The starting design was a 92-residue minibinder that sat with two helices and a loop against a mostly helical patch of large ribosomal subunit protein bL12 from Streptococcus pneumoniae serotype 4.

Target sequence: ALNIENIIAEIKEASILELNDLVKAIEEEFGVTAAAPVAVAAADAADAGAAKDSFDVELTSAGDKKVGVIKVVREITGLGLKEAKELVDGAPALVKEGVATAEAEEIKAKLEEAGASVTLK

Starting binder sequence: SRPRPFRVVGLRIVGDEAIYEAEINGGRDIIEIVVPNRSEMTSEYIDEVNRIEMARIRELLEEKGEPMTAADVKAADDLTLDALEAIERANQ

Computed backbone of the complex, before any changes:
Amino acid sequence: ALNIENIIAEIKEASILELNDLVKAIEEEFGVTAAAPVAVAAADAADAGAAKDSFDVELTSAGDKKVGVIKVVREITGLGLKEAKELVDGAPALVKEGVATAEAEEIKAKLEEAGASVTLK
Amino acid sequence: SRPRPFRVVGLRIVGDEAIYEAEINGGRDIIEIVVPNRSEMTSEYIDEVNRIEMARIRELLEEKGEPMTAADVKAADDLTLDALEAIERANQ
């Protein structure tokens, strides 16, 4: 029978490296792939956000579906049609500046879904 | 005035022209807009379609004695892009 209270106590005292080793040992013993430890994943995400907390979103290329890309640029920027068209025609060009990482990734995903190429800077 | 959706409700290609139907004023008005049919979505073509459509919508609103608001301009710009996507599909 498992001694759950001892297991919890040891986990509480373990470092991130020791927990990683434990996960690998479990994977080897049971032949499964465990998800990355939540604490390590959260720390890595927090460190990335803390290290750089704003991005510029650059439209690198409009691709083959320029009209669809223009629609997404208008949605993101609120620009009029002419201004959004000129932005897309002038790629590489900045779509938005100084946005948080989560927003930057969302914007990139929308533009890529429309067929564009996007770079976060 | 309030934002109103303008939307494409029909399209046909007749020779070198694309004729699309647009619902205006929440469906109280349906107008036909005639633009050149082009398969390449150039900057100039997008501008031309937008100009023709905008003039047609402005004419309709003027006939009704209504101003063209910023929301109407935004809706008209959205309509232009929707029409161009429909034309693009029709030409594939």

On the binder's first helix, Ser43 hydrogen-bonded to target Lys85 and Asp89, and Asp47 formed a salt bridge with the same lysine. Binder Ile46 lay against target Leu81 and Lys85, Asn50 against target Leu81, and the loop residue Met41 against target Val67.

On the second helix, the binder's own Leu81 nestled among target Val67, Ile70, Lys71 and Leu81. Around it, binder Asp77 and Thr80 met target Leu81, while Leu84 and Glu85 covered target Val67. Salt bridges joined binder Asp78 to target Arg74, and binder Asp82 and Glu85 to target Lys71. Binder Lys74 lay near target Arg74. All structures and binding effects described here came from computation, and none was measured.

Trial 1 made the mutation K74R, and computed binding went up slightly over the starting design. The binder's lysine had placed a positive charge near target Arg74 without bonding to it. Arginine kept that like-charge pairing, but it hydrogen-bonded to the backbone of target Gly78, and its own backbone bonded to target Arg74. These bonds probably account for the small gain. The variant became the reference, meaning the best design so far and the one on which further mutations were made.

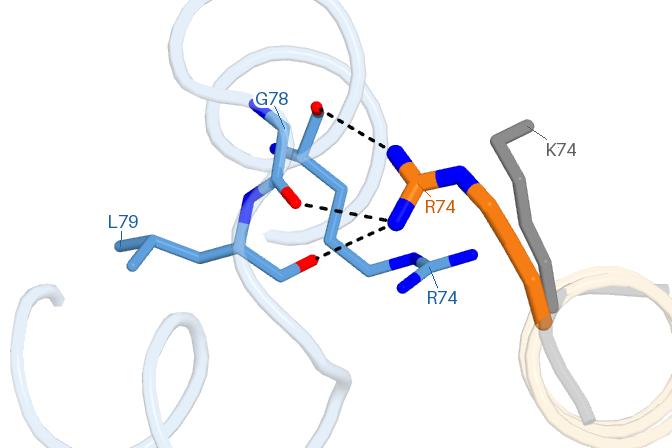
K74R beside target Arg74, Gly78 and Leu79, with the old side chain in gray, the new one in orange and the target's residues in blue. Each close-up shows one of several predicted models, with close polar atoms joined by dashes; the discussion ignores those that don't recur across predictions.

Trial 2 tested E53A in the first helix, and the ranking hardly moved. Neither glutamate nor alanine had a lasting contact with the target. Elsewhere, binder Leu81 and Glu85 lost their packing against target Val67, at no evident cost. The reference kept Glu53.

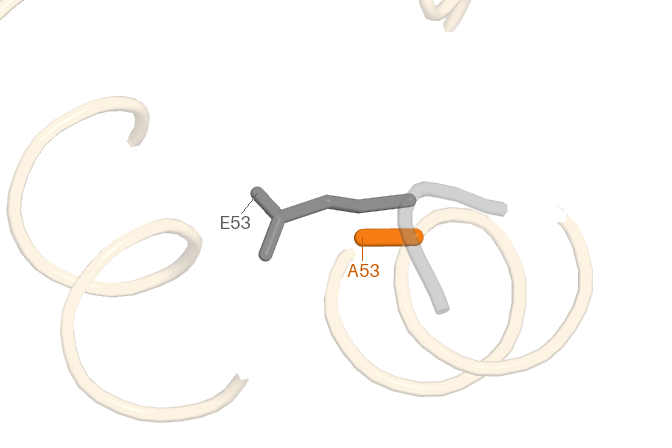
E53A on the binder, with no target residue near enough to be drawn.

In trial 3, L81G and E88L went in together, and computed binding fell steeply. Binder Leu81 had spanned target Val67, Ile70, Lys71 and Leu81, whereas glycine, with no side chain, only grazed Val67 and Lys71. Binder Glu88 had brushed target Asp64, Lys65 and Val67, and the leucine replacing it found no steady partner. Binder Arg74 also lost its hydrogen bonds, and binder Arg4 came near the like charge of target Lys71. Removing the central hydrophobic side chain was the likeliest cause, although neither mutation was tested alone. Both were dropped.

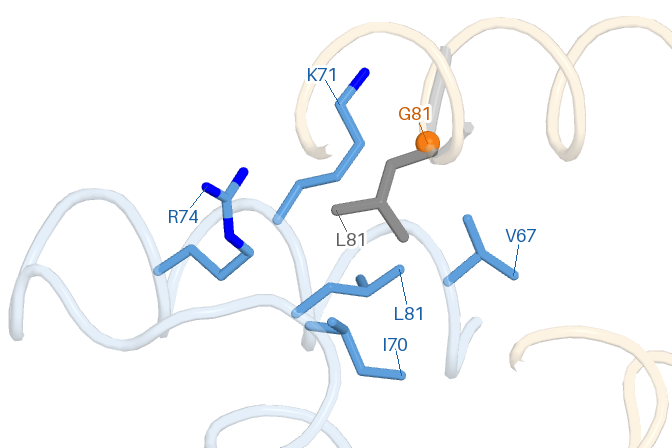
L81G with target Val67, Ile70, Lys71, Arg74 and Leu81.

With M41Y, trial 4 ranked slightly worse than the reference. Tyrosine rested on target Val67 from the binder's loop, as methionine had. However, the hydrogen bonds from binder Ser43 to target Lys85 and from binder Arg74 to the backbone of target Gly78 disappeared. The rigid ring may have seated the binder a little differently from the flexible methionine, which was retained.

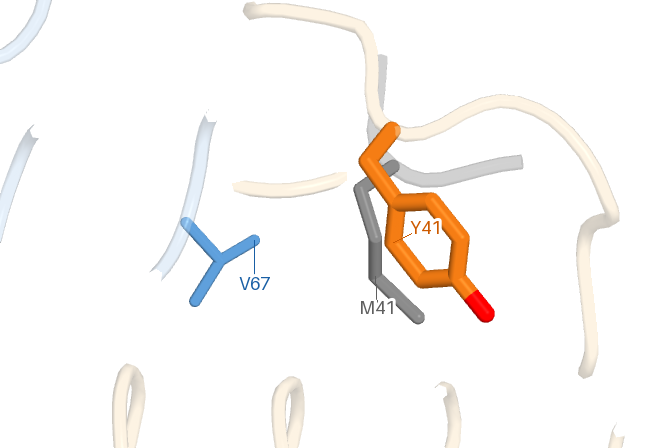
M41Y next to target Val67.

Trial 5 combined E63R with D77E and raised computed binding. Position 63, in the first helix, had no regular contact with the target before or after. In the second helix, Glu77 did what Asp77 had done in the reference: it formed a salt bridge with target Arg74, hydrogen-bonded to the backbone of target Leu81 and lay against that leucine. Binder Thr80 no longer packed against target Leu81. The longer glutamate may have reached the same partners more comfortably, but the contacts did not explain the gain or show which mutation supplied it. Both entered the reference.

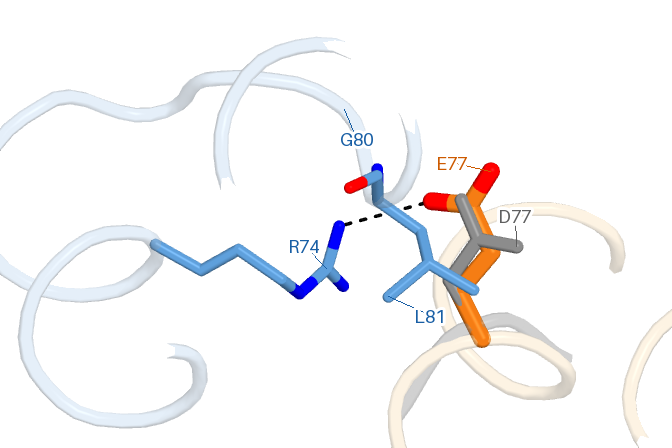
D77E with target Arg74, Gly80 and Leu81.

Trial 6 introduced I46Q, D78Y and D82Q, and the design ranked far worse. In the reference, binder Ile46 had packed against target Leu81 and Lys85, while Asp78 and Asp82 had paired with target Arg74 and Lys71, respectively. The variant could not be placed reliably on the target, so its new contacts were unknown. Losing a hydrophobic side chain and two negative charges plausibly loosened both helices on this lysine- and arginine-rich surface, though the share of each mutation was unclear. None was kept.

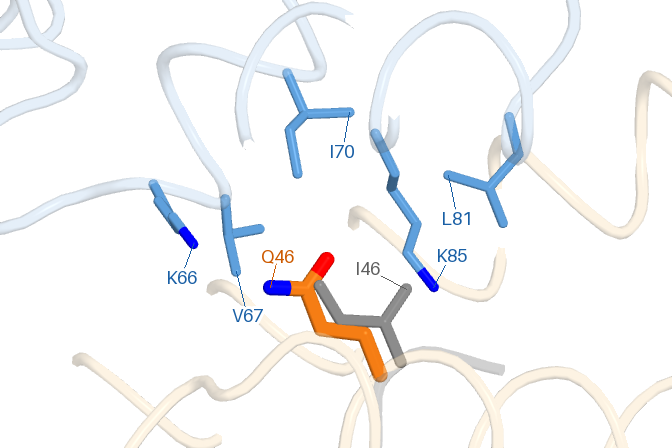
I46Q with target Lys66, Val67, Ile70, Leu81 and Lys85.

The mutations of trial 7, R2P, E21T and N25D, nudged computed binding up. Binder positions 2 and 25 lay in loops and position 21 in the second strand, and none engaged the target steadily in either form. The contacts offered no reason for the slight gain, which may have come through the binder's own fold. All three were carried into the reference.

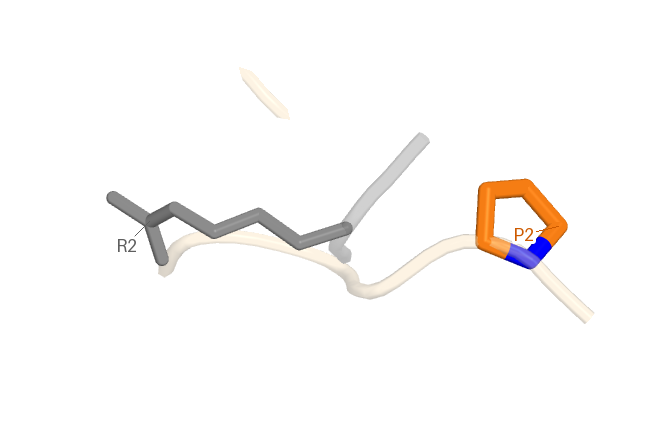
R2P, with the old binder laid onto the new pose and no target residue close enough to show.

Trial 8 tried I46E alone, and computed binding went down. The binder's isoleucine had touched both Leu81 and Lys85 of the target. Glutamate stayed against Lys85 and formed salt bridges with it and with target Lys66, but gave up the leucine. Binder Met41 lost a backbone hydrogen bond to target Lys66, while binder Ser43 gained one to target Lys85. The new charge pairs apparently could not repay the lost hydrophobic contact, perhaps because a carboxylate is costly to draw out of water. Ile46 stayed.

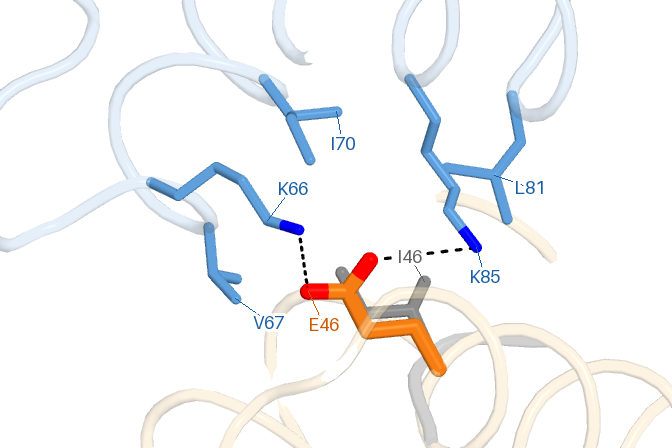
I46E among target Lys66, Val67, Ile70, Leu81 and Lys85.

T42S, in trial 9, left the ranking about where it was. Threonine and serine alike made only glancing contact with target Lys66 from the binder's loop, so the threonine methyl group seemed to matter little. The reference was unchanged.

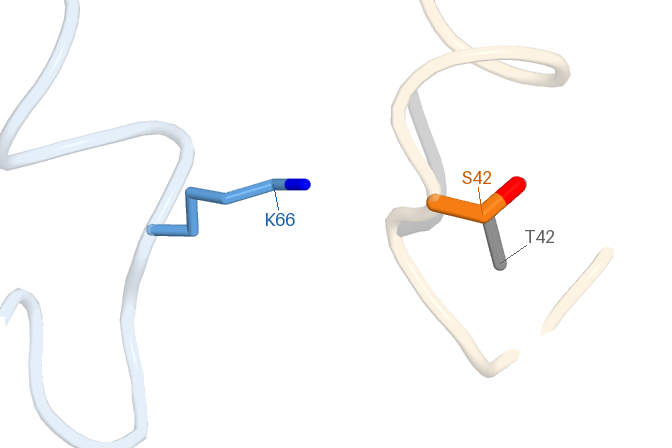
T42S near target Lys66.

Trial 10 made R74I, which ranked far worse. By then, binder Arg74 was hydrogen-bonding to the backbones of target Arg74, Gly78 and Leu79 and lying against the first two. Isoleucine made only faint contact with target Arg74. Binder Ile46 also came away from target Leu81, and binder Arg4 approached target Lys71. Taken with the earlier lysine, this suggested that the site favored a long side chain able to donate hydrogen bonds to the target's backbone, even beside another positive charge. The reference kept its arginine.

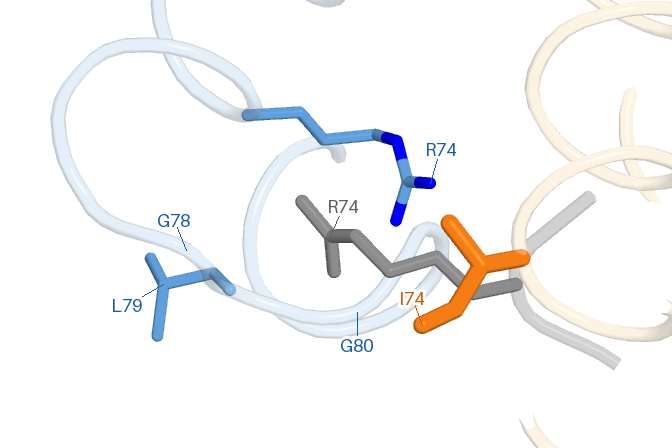
R74I with target Arg74, Gly78, Leu79 and Gly80.

In trial 11, S43H lowered computed binding. Histidine preserved the serine's hydrogen bonds to target Lys85 and Asp89 and also leaned on Lys85, but on the other helix binder Glu85 stopped packing against target Lys71. The local contacts did not explain the drop, although the larger ring may have shifted the binder. Ser43 was retained.

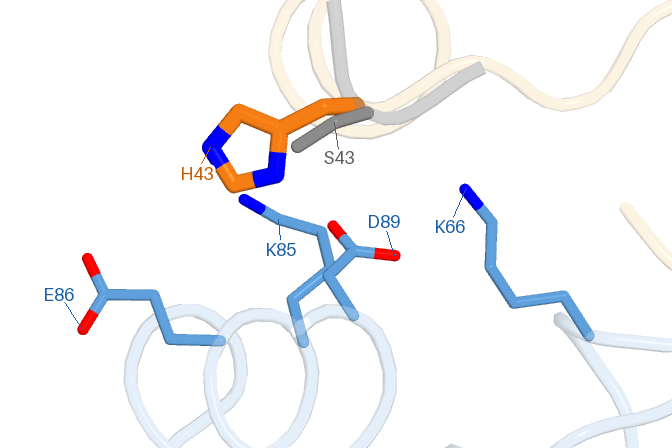
S43H with target Lys66, Lys85, Glu86 and Asp89.

Trial 12 placed F6M in the binder's first strand, and the design ranked better. Neither phenylalanine nor methionine held a contact with the target, so any benefit was presumably indirect, perhaps through packing within the binder. Met6 became part of the reference.

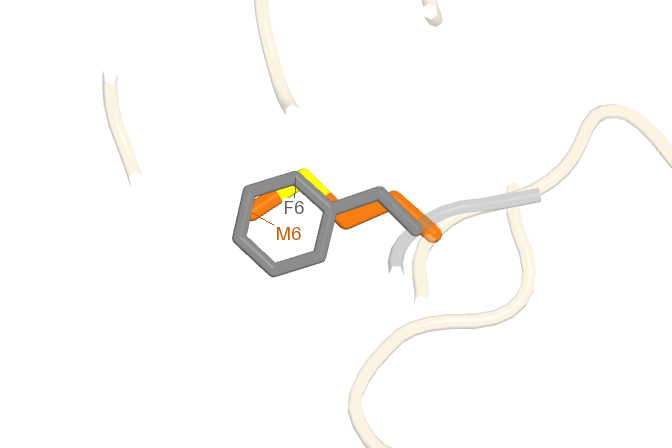
F6M on the binder, with no target residue within drawing range.

Trial 13 brought together S43D, N50R and E88R, and computed binding dropped sharply. Binder Asp43 traded the serine's hydrogen bonds for a salt bridge with target Lys66, and it put a negative charge beside target Asp89. Binder Arg50 lay on target Leu81 as asparagine had, while Arg88 replaced a lightly touching glutamate with a positive charge near target Lys65. Binder Met41 lost its backbone bond to target Lys66, and binder Ile46 and Arg74 lost packing against target Leu81 and Arg74, respectively. The new like-charge pairs were plausible causes, but no single mutation could be blamed. All three were discarded.

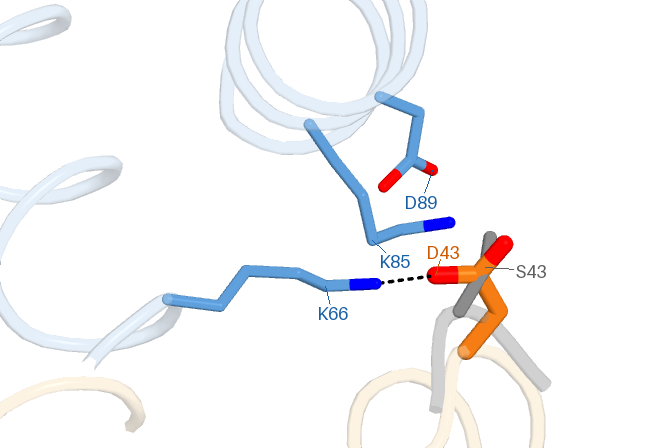
S43D with target Lys66, Lys85 and Asp89.

Trial 14 repeated E53A on the updated reference, and computed binding was again essentially unchanged. Binder position 53 still had no stable partner on the target. Binder Asp47 gained packing against target Lys85, while Ile46 lost it against target Leu81, so that contact could evidently lapse without a clear penalty. The mutation was not adopted.

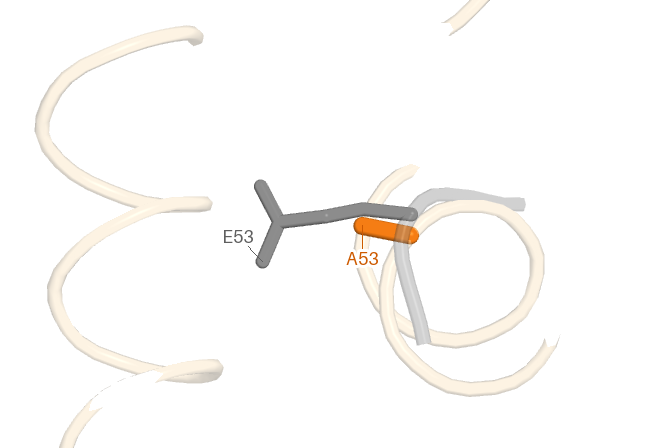
E53A in close-up, with no target residue lying near enough to appear.

The best design overall was the reference from trial 12, which carried R2P, F6M, E21T, N25D, E63R, K74R and D77E. It ranked far better than the starting design, and its interface was predicted with confidence.

Final binder sequence: SPPRPMRVVGLRIVGDEAIYTAEIDGGRDIIEIVVPNRSEMTSEYIDEVNRIEMARIRELLERKGEPMTAADVRAAEDLTLDALEAIERANQ

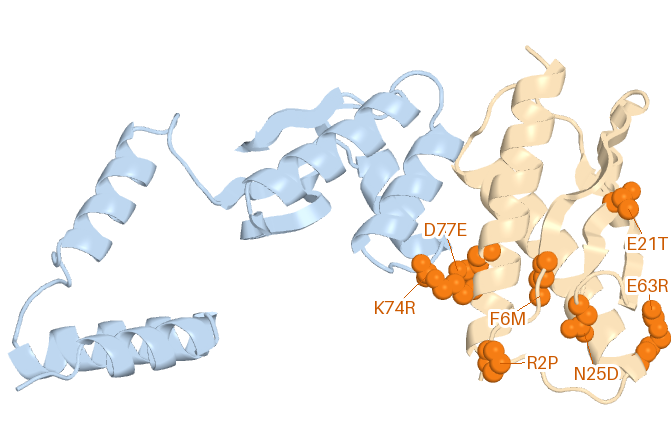
The whole final complex, with the target in pale blue, the binder in pale orange and the side chains that differ from the start as orange spheres.

Against this target, the predictions favored a hydrophobic center bordered by acidic side chains. Binder Leu81 covered target Val67, Ile70, Lys71 and Leu81, supported by Met41 and Leu84 on target Val67 and by Ile46 and Asn50 on target Leu81. Around them, binder Asp47 paired with target Lys85, Glu77 and Asp78 with target Arg74, and Asp82 and Glu85 with target Lys71. At binder position 74, arginine did best, reaching the backbone of the target's Gly78 and Leu79 loop. At position 43, a small, neutral serine best suited target Lys85 and Asp89. Changes away from the interface, notably Met6, also helped for reasons the contacts did not reveal.

The predictions disfavored isoleucine at binder position 74, histidine at 43, glutamate at 46 despite its added salt bridges and, mildly, tyrosine at 41. On the less direct evidence of combined mutations, they also argued against stripping the side chain from position 81, neutralizing the acids at 78 and 82, and placing like charges beside target Asp89 or Lys65.